# Designing a minibinder against PdeM

The target is the ligase-associated DNA damage response endonuclease PdeM from Prochlorococcus.

Target sequence: MNKSSFKFSWEDTLLEMLPSRALFLPETKELLICDIHLGKAEYFQQNGIPLTNNSDKNNFARIKKIVKKYSPENLIILGDLFHSKYSIDKTLQKKVEDLPELLKTNVELVLGNHDVGCDIKNIKIVDIRKTKNITFSHEPVNLENNKTLNICGHYHPKIYLKNNGDKLSFRCFAMDKTKNTLFLPAFGDLTGGYPCKKSFKKWAIVSEEEIIEIKS

Starting binder: SAAEAEARRELSKVFSPEQVDIILRALAILKNGSGDFEIEDEDDPDDDPDSPENLAADAVEYFLTSMGPDSPVSRRIQEAIRRFLRSPN

Structure prediction before any mutation:
């Protein structure tokens, strides 16, 4: 069996969890990512912290790679596209504004905590995105309907394994079944993460090509 | 096993022997659901995300999941991990 994705359905909607830290809806060709935190190195440099890395370049390259593979009609960013609005320079803003043309896809931003007040051309910007049976948001929202799935980011879910000082971590998708809420892993390279409640169903990204459903 | 030996050889090209052992034990736990690692709960009050242990764990995760452009070394590591995860118990 090919384990390069984990496929499941929610109320007749097909979803694919990808080891590339993304979720794909093949029927509508929607590709979802979150918590990219562009401009993180710039933000720390402006605050006197010398940080030398290629995080933004690597994140853009990974976006290009996923989009080339899945050919989505929409790239949907579930918030925290930027690390801070104060670290957005003209070069970064131009790169983001050029994404729809470069990627040959529509780009939509569902606003996150760090994106408030941004004015980015060529990208659709909304506070929340709803379809018939899925609500897309940055933070989890309360649903009044038990047939609706909330898909969101914000929490940067990771699985942390420990034994006598040995520690390892993996980014994961996490589902709170009591609230019908699916949390995506953070996409950005320099993002940290947090452990989840043991009651959450989890799918671990363990390599560039492998995602594992965690049996509990 | 043969898959484990292959994964150990390929991972050793990038990671120390101690790191390779930790990686393989963690992958086995995630694959099989049993082993000597505990999965942390969100309520661990002593967890410092910037501790050396957490930074090291996050660095290993980064290399395993984001090794970058295709190269013969990276490709062999990814294939070895895949074979290990898909091998019988």
């Amino acid at each position: 069996m090919n384990k390069s994705s984990f496929k499941f359905s929610w109320e007749d909607t097909l979803l694919e969890m990808l080891p590339s830290r993304a979720l794909f809806l093949p029927e509508t060709k929607e590709l979802l990512i979150c918590d990219i935190h562009l401009g993180k190195a710039e933000y720390f440099q402006q605050n006197g912290i010398p940080l030398t890395n290629n995080s933004d370049k690597n994140n853009f390259a990974r976006i290009k790679k996923i989009v080339k593979k899945y050919s989505p009609e929409n790239l949907i960013i579930l918030g925290d596209l930027f690390h801070s609005k104060y670290s957005i320079d003209k070069t970064l803003q131009k790169k983001v504004e050029d994404l729809p043309e470069l990627l040959k896809t529509n780009v939509e931003l569902v606003l996150g905590n760090h994106d408030v007040g941004c004015d980015i051309k060529n990208i659709k910007i909304v506070d929340i995105r709803k379809t018939k049976n899925i609500t897309f948001s940055h933070e989890p929202v309360n649903l009044e309907n038990n047939k609706t799935l909330n898909i969101c980011g914000h929490y940067h879910p990771k699985i942390y394994l420990k034994n006598n000082g040995d520690k390892l971590s993996f980014r994961c998708f996490a589902m709170d079944k009591t609230k019908n809420t699916l949390f995506l892993p953070a996409f950005g390279d320099l993002t940290g993460g947090y452990p989840c409640k043991k009651s959450f169903k989890k799918w671990a990204i363990v390599s560039e090509e492998e995602i594992i459903e965690i049996k509990s | 096993s043969a898959a484990e030996a292959e994964a150990r050889r390929e991972l050793s090209k990038v990671f120390s022997p101690e790191q390779v052992d930790i990686i393989l034990r963690a992958l086995a736990i995630l694959k099989n659901g049993s082993g000597d690692f505990e999965i942390e709960d969100e309520d661990d009050p002593d967890d410092d995300p910037d501790s050396p242990e957490n930074l090291a764990a996050d660095a290993v995760e980064y290399f395993l999941t984001s090794m970058g452009p295709d190269s013969p070394v990276s490709r062999r590591i990814q294939e070895a991990i895949r074979r290990f995860l898909r091998s019988p118990n």

All structures and binding changes here were predicted by computer, not measured in the lab.

Trial 1. Against the starting design, L30A was predicted to leave a much poorer binder. Leu30, in the binder's second helix, had rested against the target's Leu161, Phe170 and Ile214, whereas alanine reached only Ile212. The small side chain probably left this hydrophobic patch underfilled.

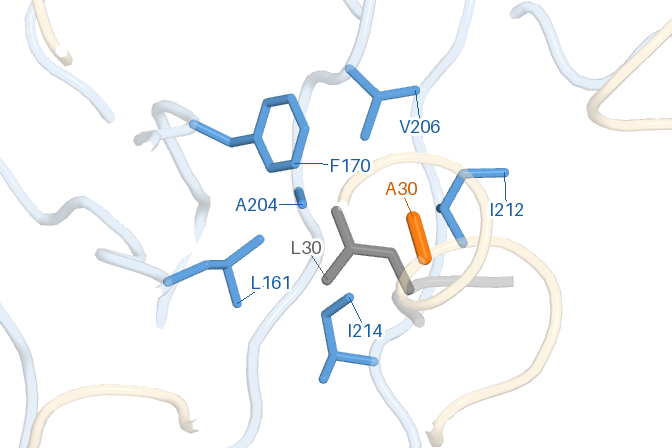
L30A near the target's Leu161, Phe170, Ile212 and Ile214, with the old side chain gray, the new one orange and target residues blue. Here and below, any dashes link polar atoms that lie close in one sampled model; the discussion ignores those that don't recur across predictions.

Trial 2. I39P lowered predicted affinity. In the binder loop that runs alongside a target strand, Ile39 had nestled against the target's Ile159 and Leu161. Proline only grazed Tyr160 and Leu161, and its ring may also have constrained a backbone that hydrogen-bonded to the strand on either side.

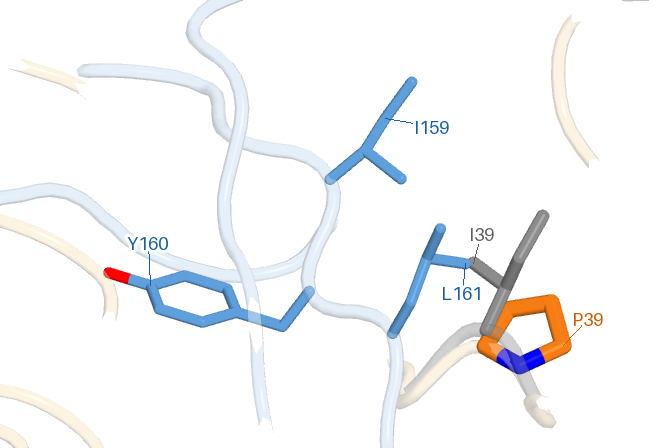
I39P beside the target's Ile159, Tyr160 and Leu161.

Trial 3. Together, N54K, D58E and Q78K were affinity-reducing in the model. In the third helix, position 54 lost its hydrogen bond to the target's Lys167, and position 58 lost its bonds to Lys158 and Ser169. In the fourth, Lys78 traded hydrogen bonds with the target's Ser207 and Glu208 for a salt bridge to Glu208. The losses plausibly outweighed that bridge, though no one replacement could be blamed.

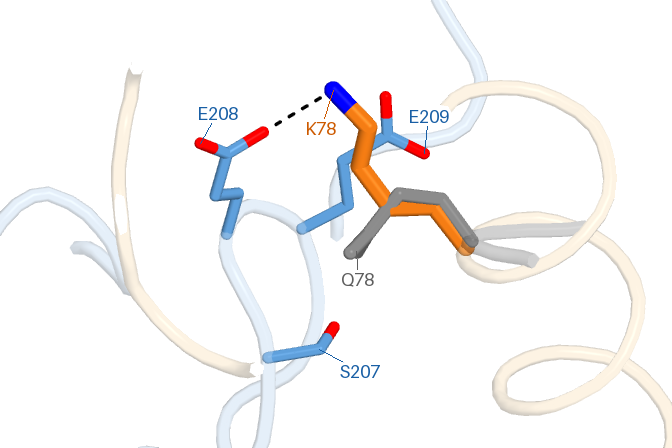
Q78K with the target's Ser207, Glu208 and Glu209.

Trial 4. E61R appeared highly detrimental to predicted binding. Glu61, in the third helix, had formed salt bridges with the target's Lys158 and Arg171. The variant could not be placed on the target with confidence, so its contacts were unknown, but repulsion between arginine and those two positive residues was a likely cause.

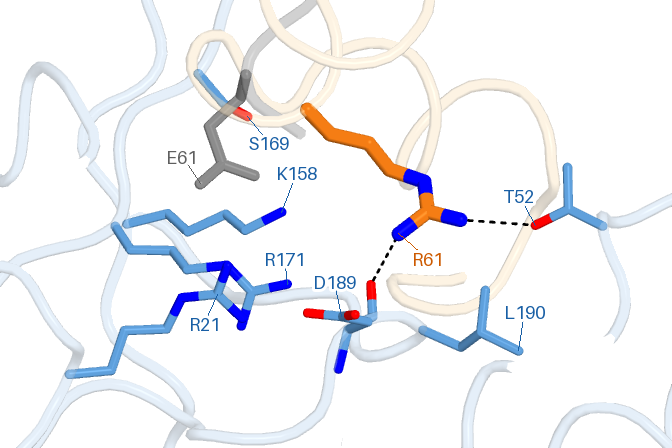
E61R with target residues including Lys158, Ser169 and Arg171.

Trial 5. E40V was predicted to make a better binder than the start. This loop position kept its backbone hydrogen bond to the target's Tyr160 and its packing against Tyr160 and Lys162, while exchanging a salt bridge to Lys167 for contact with Pro195. A branched hydrophobic side chain apparently suited these surroundings better than a charge. The variant became the current lead.

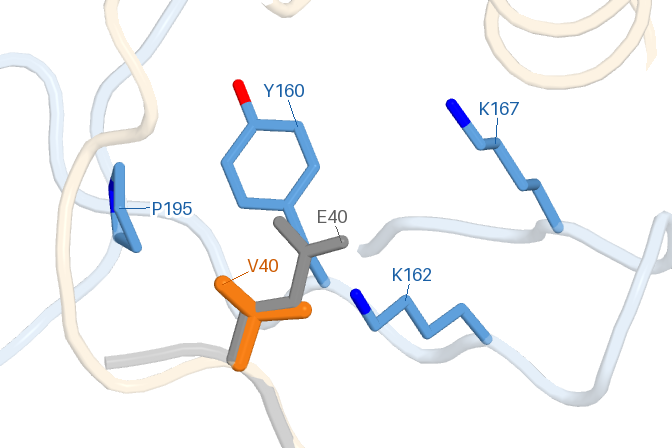
E40V among the target's Tyr160, Lys162, Lys167 and Pro195.

Trial 6. D36Y left predicted affinity about level. In the same loop, tyrosine kept the backbone hydrogen bond to the target's Asn163, but its side chain bonded to Asp166 instead of Asn163. The binder's Arg25 meanwhile lost its salt bridge to Asp166, so gains and losses may have cancelled. The replacement was not kept.

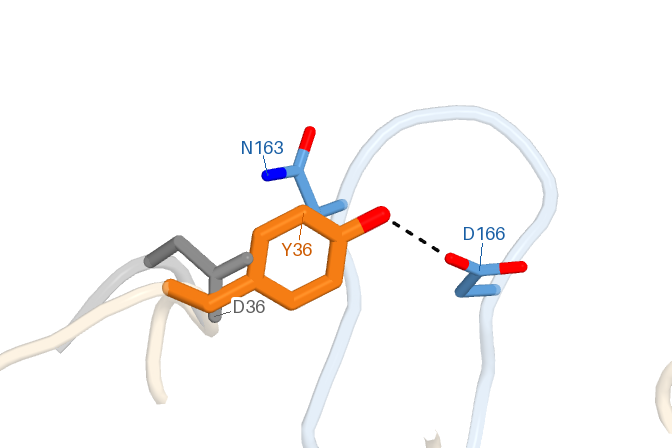
D36Y beside the target's Asn163 and Asp166.

Trial 7. E18D was an affinity-neutral change in the model. Glu18, in the second helix, had sat near the target's similarly negative Asp166, and the shorter aspartate made no lasting contact. Any repulsion it relieved was presumably minor, and the current lead stayed.

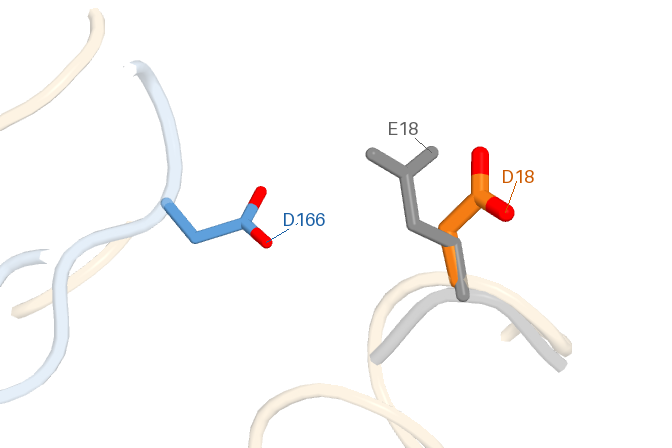
E18D near the target's Asp166.

Trial 8. K31Q, E42R and D47N together appeared inconsequential for predicted binding. Gln31, in the second helix, merely brushed the target's Ile212. In the loop, Arg42 gained packing along the target's Pro195 to Lys197 and a backbone hydrogen bond to Cys196, but brought its charge near Lys197. Asn47 gave up the salt bridge to the target's Lys167. These effects may have offset each other, and none of the three was kept.

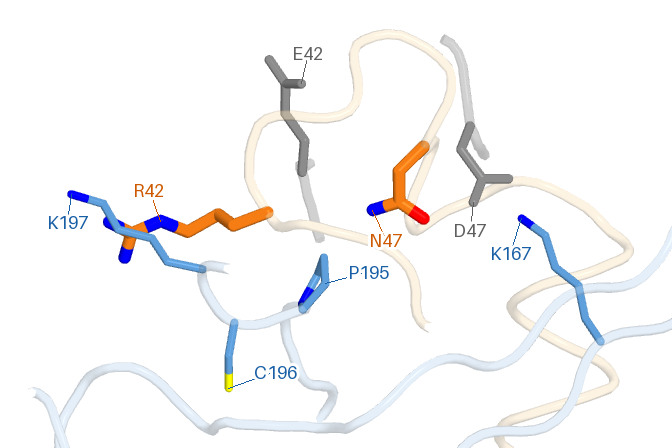
E42R and D47N with the target's Lys167, Pro195, Cys196 and Lys197.

Trial 9. Against the current lead, S66N was predicted to give a better binder. Just past the third helix, Ser66 had hydrogen-bonded to the target's Arg21, while asparagine only skimmed Arg21, Arg62 and Asp189. The binder's Glu61 gained a hydrogen bond to the target's Ser169, but other bonds were lost, and the contacts did not explain the improvement. S66N joined E40V in the current lead.

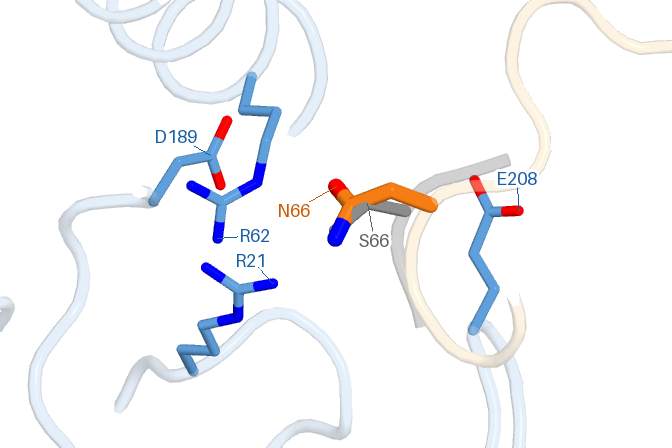
S66N near the target's Arg21, Arg62, Asp189 and Glu208.

Trial 10. V40A sent predicted affinity sharply down. Alanine retained the backbone hydrogen bond and packing with the target's Tyr160 but no longer reached Lys162 or Pro195. This suggested that valine had helped by filling space, beyond simply removing glutamate's charge.

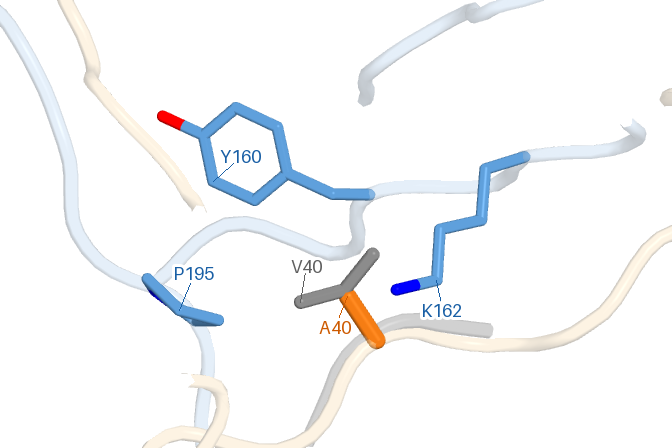
V40A with the target's Tyr160, Lys162 and Pro195.

Trial 11. The combination of I29V, D36Y and Y62E was affinity-enhancing in the model. Val29, in the second helix, loosened contact with the target's Leu161, and Tyr36 again bonded to Asp166. In the third helix, Tyr62 had hardly met the target, but glutamate formed salt bridges with its Arg21 and Arg171 and a hydrogen bond to the Leu190 backbone, despite the nearby negative Asp189. Those bridges were a plausible source of the gain, although Y62E was never tested alone. All three replacements were carried forward.

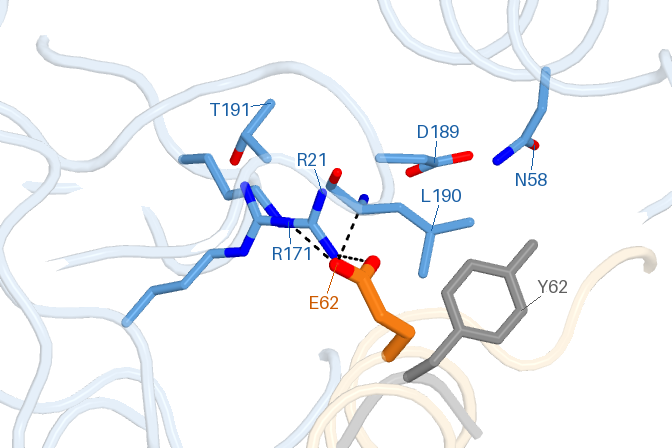
Y62E with target residues including Arg21, Arg171, Asp189 and Leu190.

Trial 12. F37G, D47A and V60L together appeared very harmful to predicted binding. In the loop, glycine lost all of Phe37's packing against the target's Leu161, Lys162 and Asp166, and Ala47 lost the salt bridge to Lys167. Leu60, in the third helix, touched the target's Leu168 as valine had. Losing the ring was the likeliest cause, since trial 8 had tolerated losing that bridge, but it was not isolated.

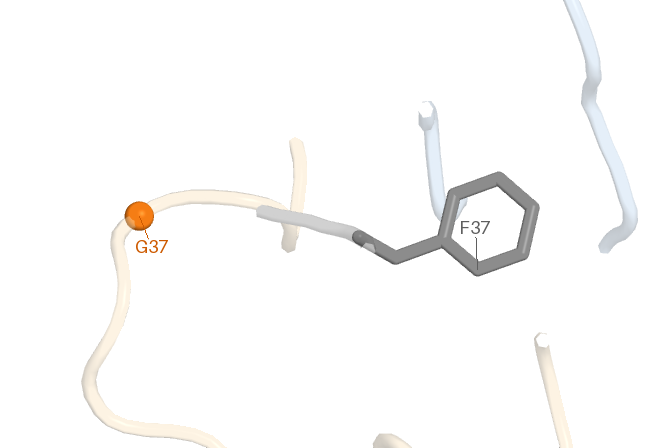
F37G, with the old binder laid onto the new pose and no target residue close enough to draw.

Trial 13. V29I, E38V and A57M were predicted to leave a much poorer binder than the current lead. Ile29 restored packing against the target's Leu161, and Val38 kept the loop's backbone hydrogen bond to Lys162. In the third helix, Ala57 had touched the target's Lys167, while methionine also reached Tyr160 and Leu168. Crowding there was possible, but the contacts did not settle the cause.

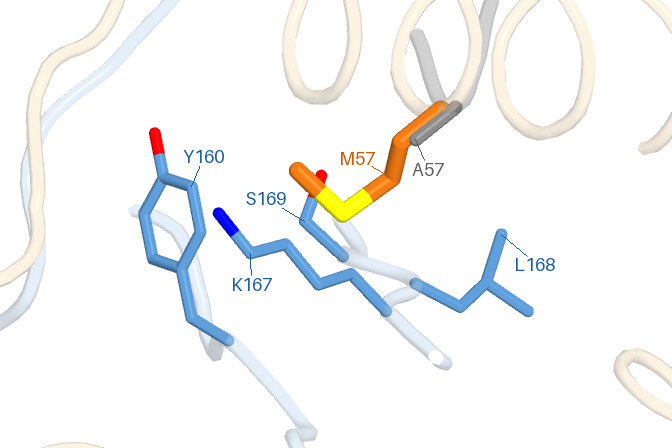
A57M among the target's Tyr160, Lys167, Leu168 and Ser169.

Trial 14. L55F brought predicted affinity down. Neither leucine nor phenylalanine at this third-helix position made lasting contact with the target, so direct contacts offered no explanation. The larger ring may have disturbed the binder's own packing.

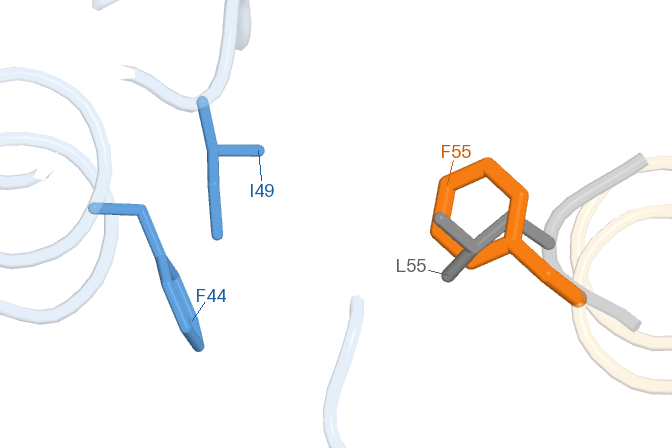
L55F with the target's Phe44 and Ile49.

Trial 15. V40I was modelled as affinity-neutral. Isoleucine preserved the backbone hydrogen bond to the target's Tyr160 and packing against Tyr160 and Lys162, though not Pro195. Either branched side chain seemed large enough for the site, and valine stayed.

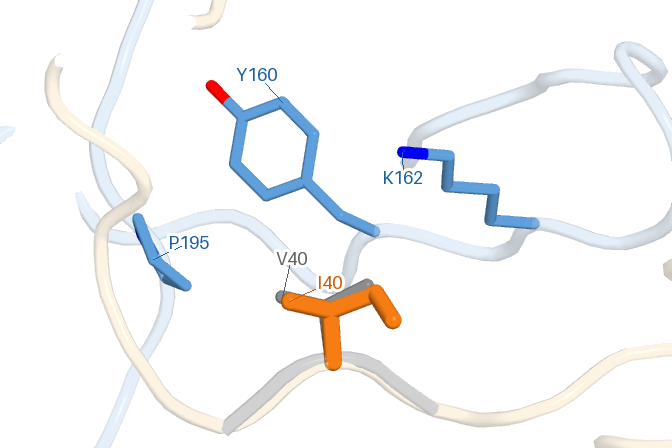
V40I beside the target's Tyr160, Lys162 and Pro195.

Trial 16. N54D appeared detrimental to predicted binding. Aspartate turned Asn54's hydrogen bond with the target's Lys167 into a salt bridge, so the contacts alone did not account for the decline. One possibility was that another negative charge sat poorly in an already acidic stretch of the binder.

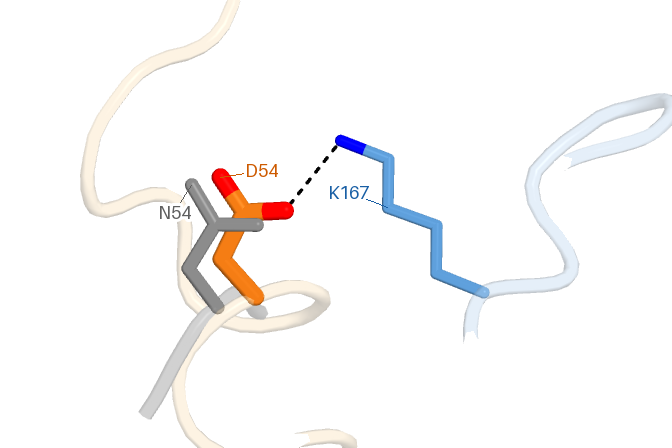
N54D with the target's Lys167.

Trial 17. Against the current lead, L85G was predicted to produce a far poorer binder. Leu85, in the fourth helix, had lain against the target's Glu210 and Ile212, while glycine scarcely reached Ile212. The replacement removed hydrophobic packing and probably destabilized the helix too.

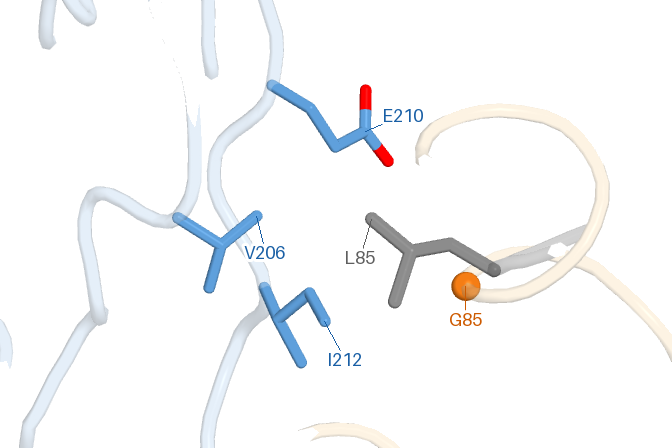
L85G near the target's Val206, Glu210 and Ile212.

Trial 18. F37W cut predicted affinity steeply. Tryptophan kept phenylalanine's contacts and added the target's Asn163 and Lys167, but the binder's neighboring Tyr36 lost its hydrogen bonds to Asn163 and Asp166. The bigger ring may have pushed the loop out of position.

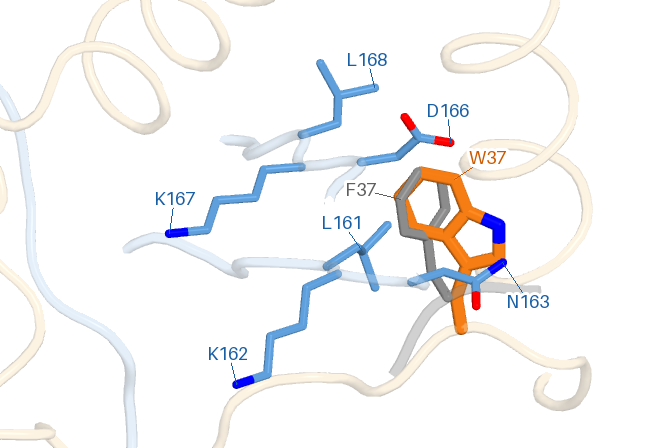
F37W with target residues including Leu161, Lys162, Asn163 and Asp166.

The best design overall came from trial 11 and carried I29V, D36Y, E40V, Y62E and S66N. It was predicted to bind far better than the start, with a confidently modelled interface.

Final binder: SAAEAEARRELSKVFSPEQVDIILRALAVLKNGSGYFEIVDEDDPDDDPDSPENLAADAVEEFLTNMGPDSPVSRRIQEAIRRFLRSPN

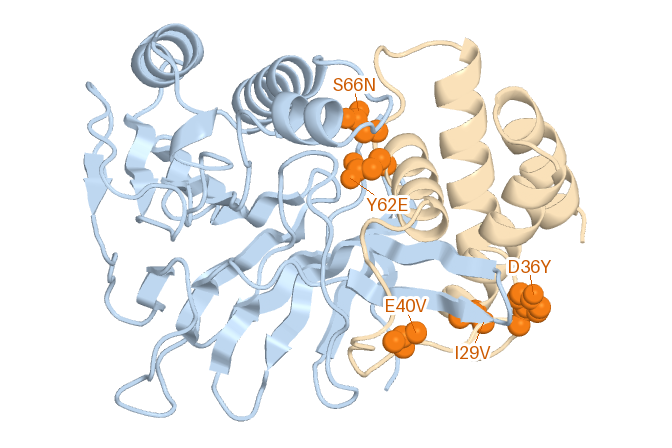
The final complex, with the target pale blue, the binder pale orange and side chains that differ from the start shown as orange spheres.

For this target, the predictions favored well-fitted hydrophobic side chains at four binder positions: leucine at 30 against the target's Leu161, Phe170 and Ile214, leucine at 85 against Ile212, phenylalanine at 37 against Leu161 and Lys162, and valine or isoleucine at 40 against Tyr160 and Lys162. They also favored isoleucine at 39, between the loop's backbone bonds to the target strand.

On the binder's third helix, they favored glutamate at 61 facing the target's Lys158 and Arg171 and, less certainly, glutamate at 62 facing Arg21 and Arg171. Asparagine was preferred at 54 and, for unclear reasons, at 66.

The predictions argued against shrinking the binder's hydrophobic anchors, and against tryptophan at 37, proline at 39, phenylalanine at 55 or arginine at 61. Extra contacts or a new salt bridge were not enough on their own to raise predicted affinity.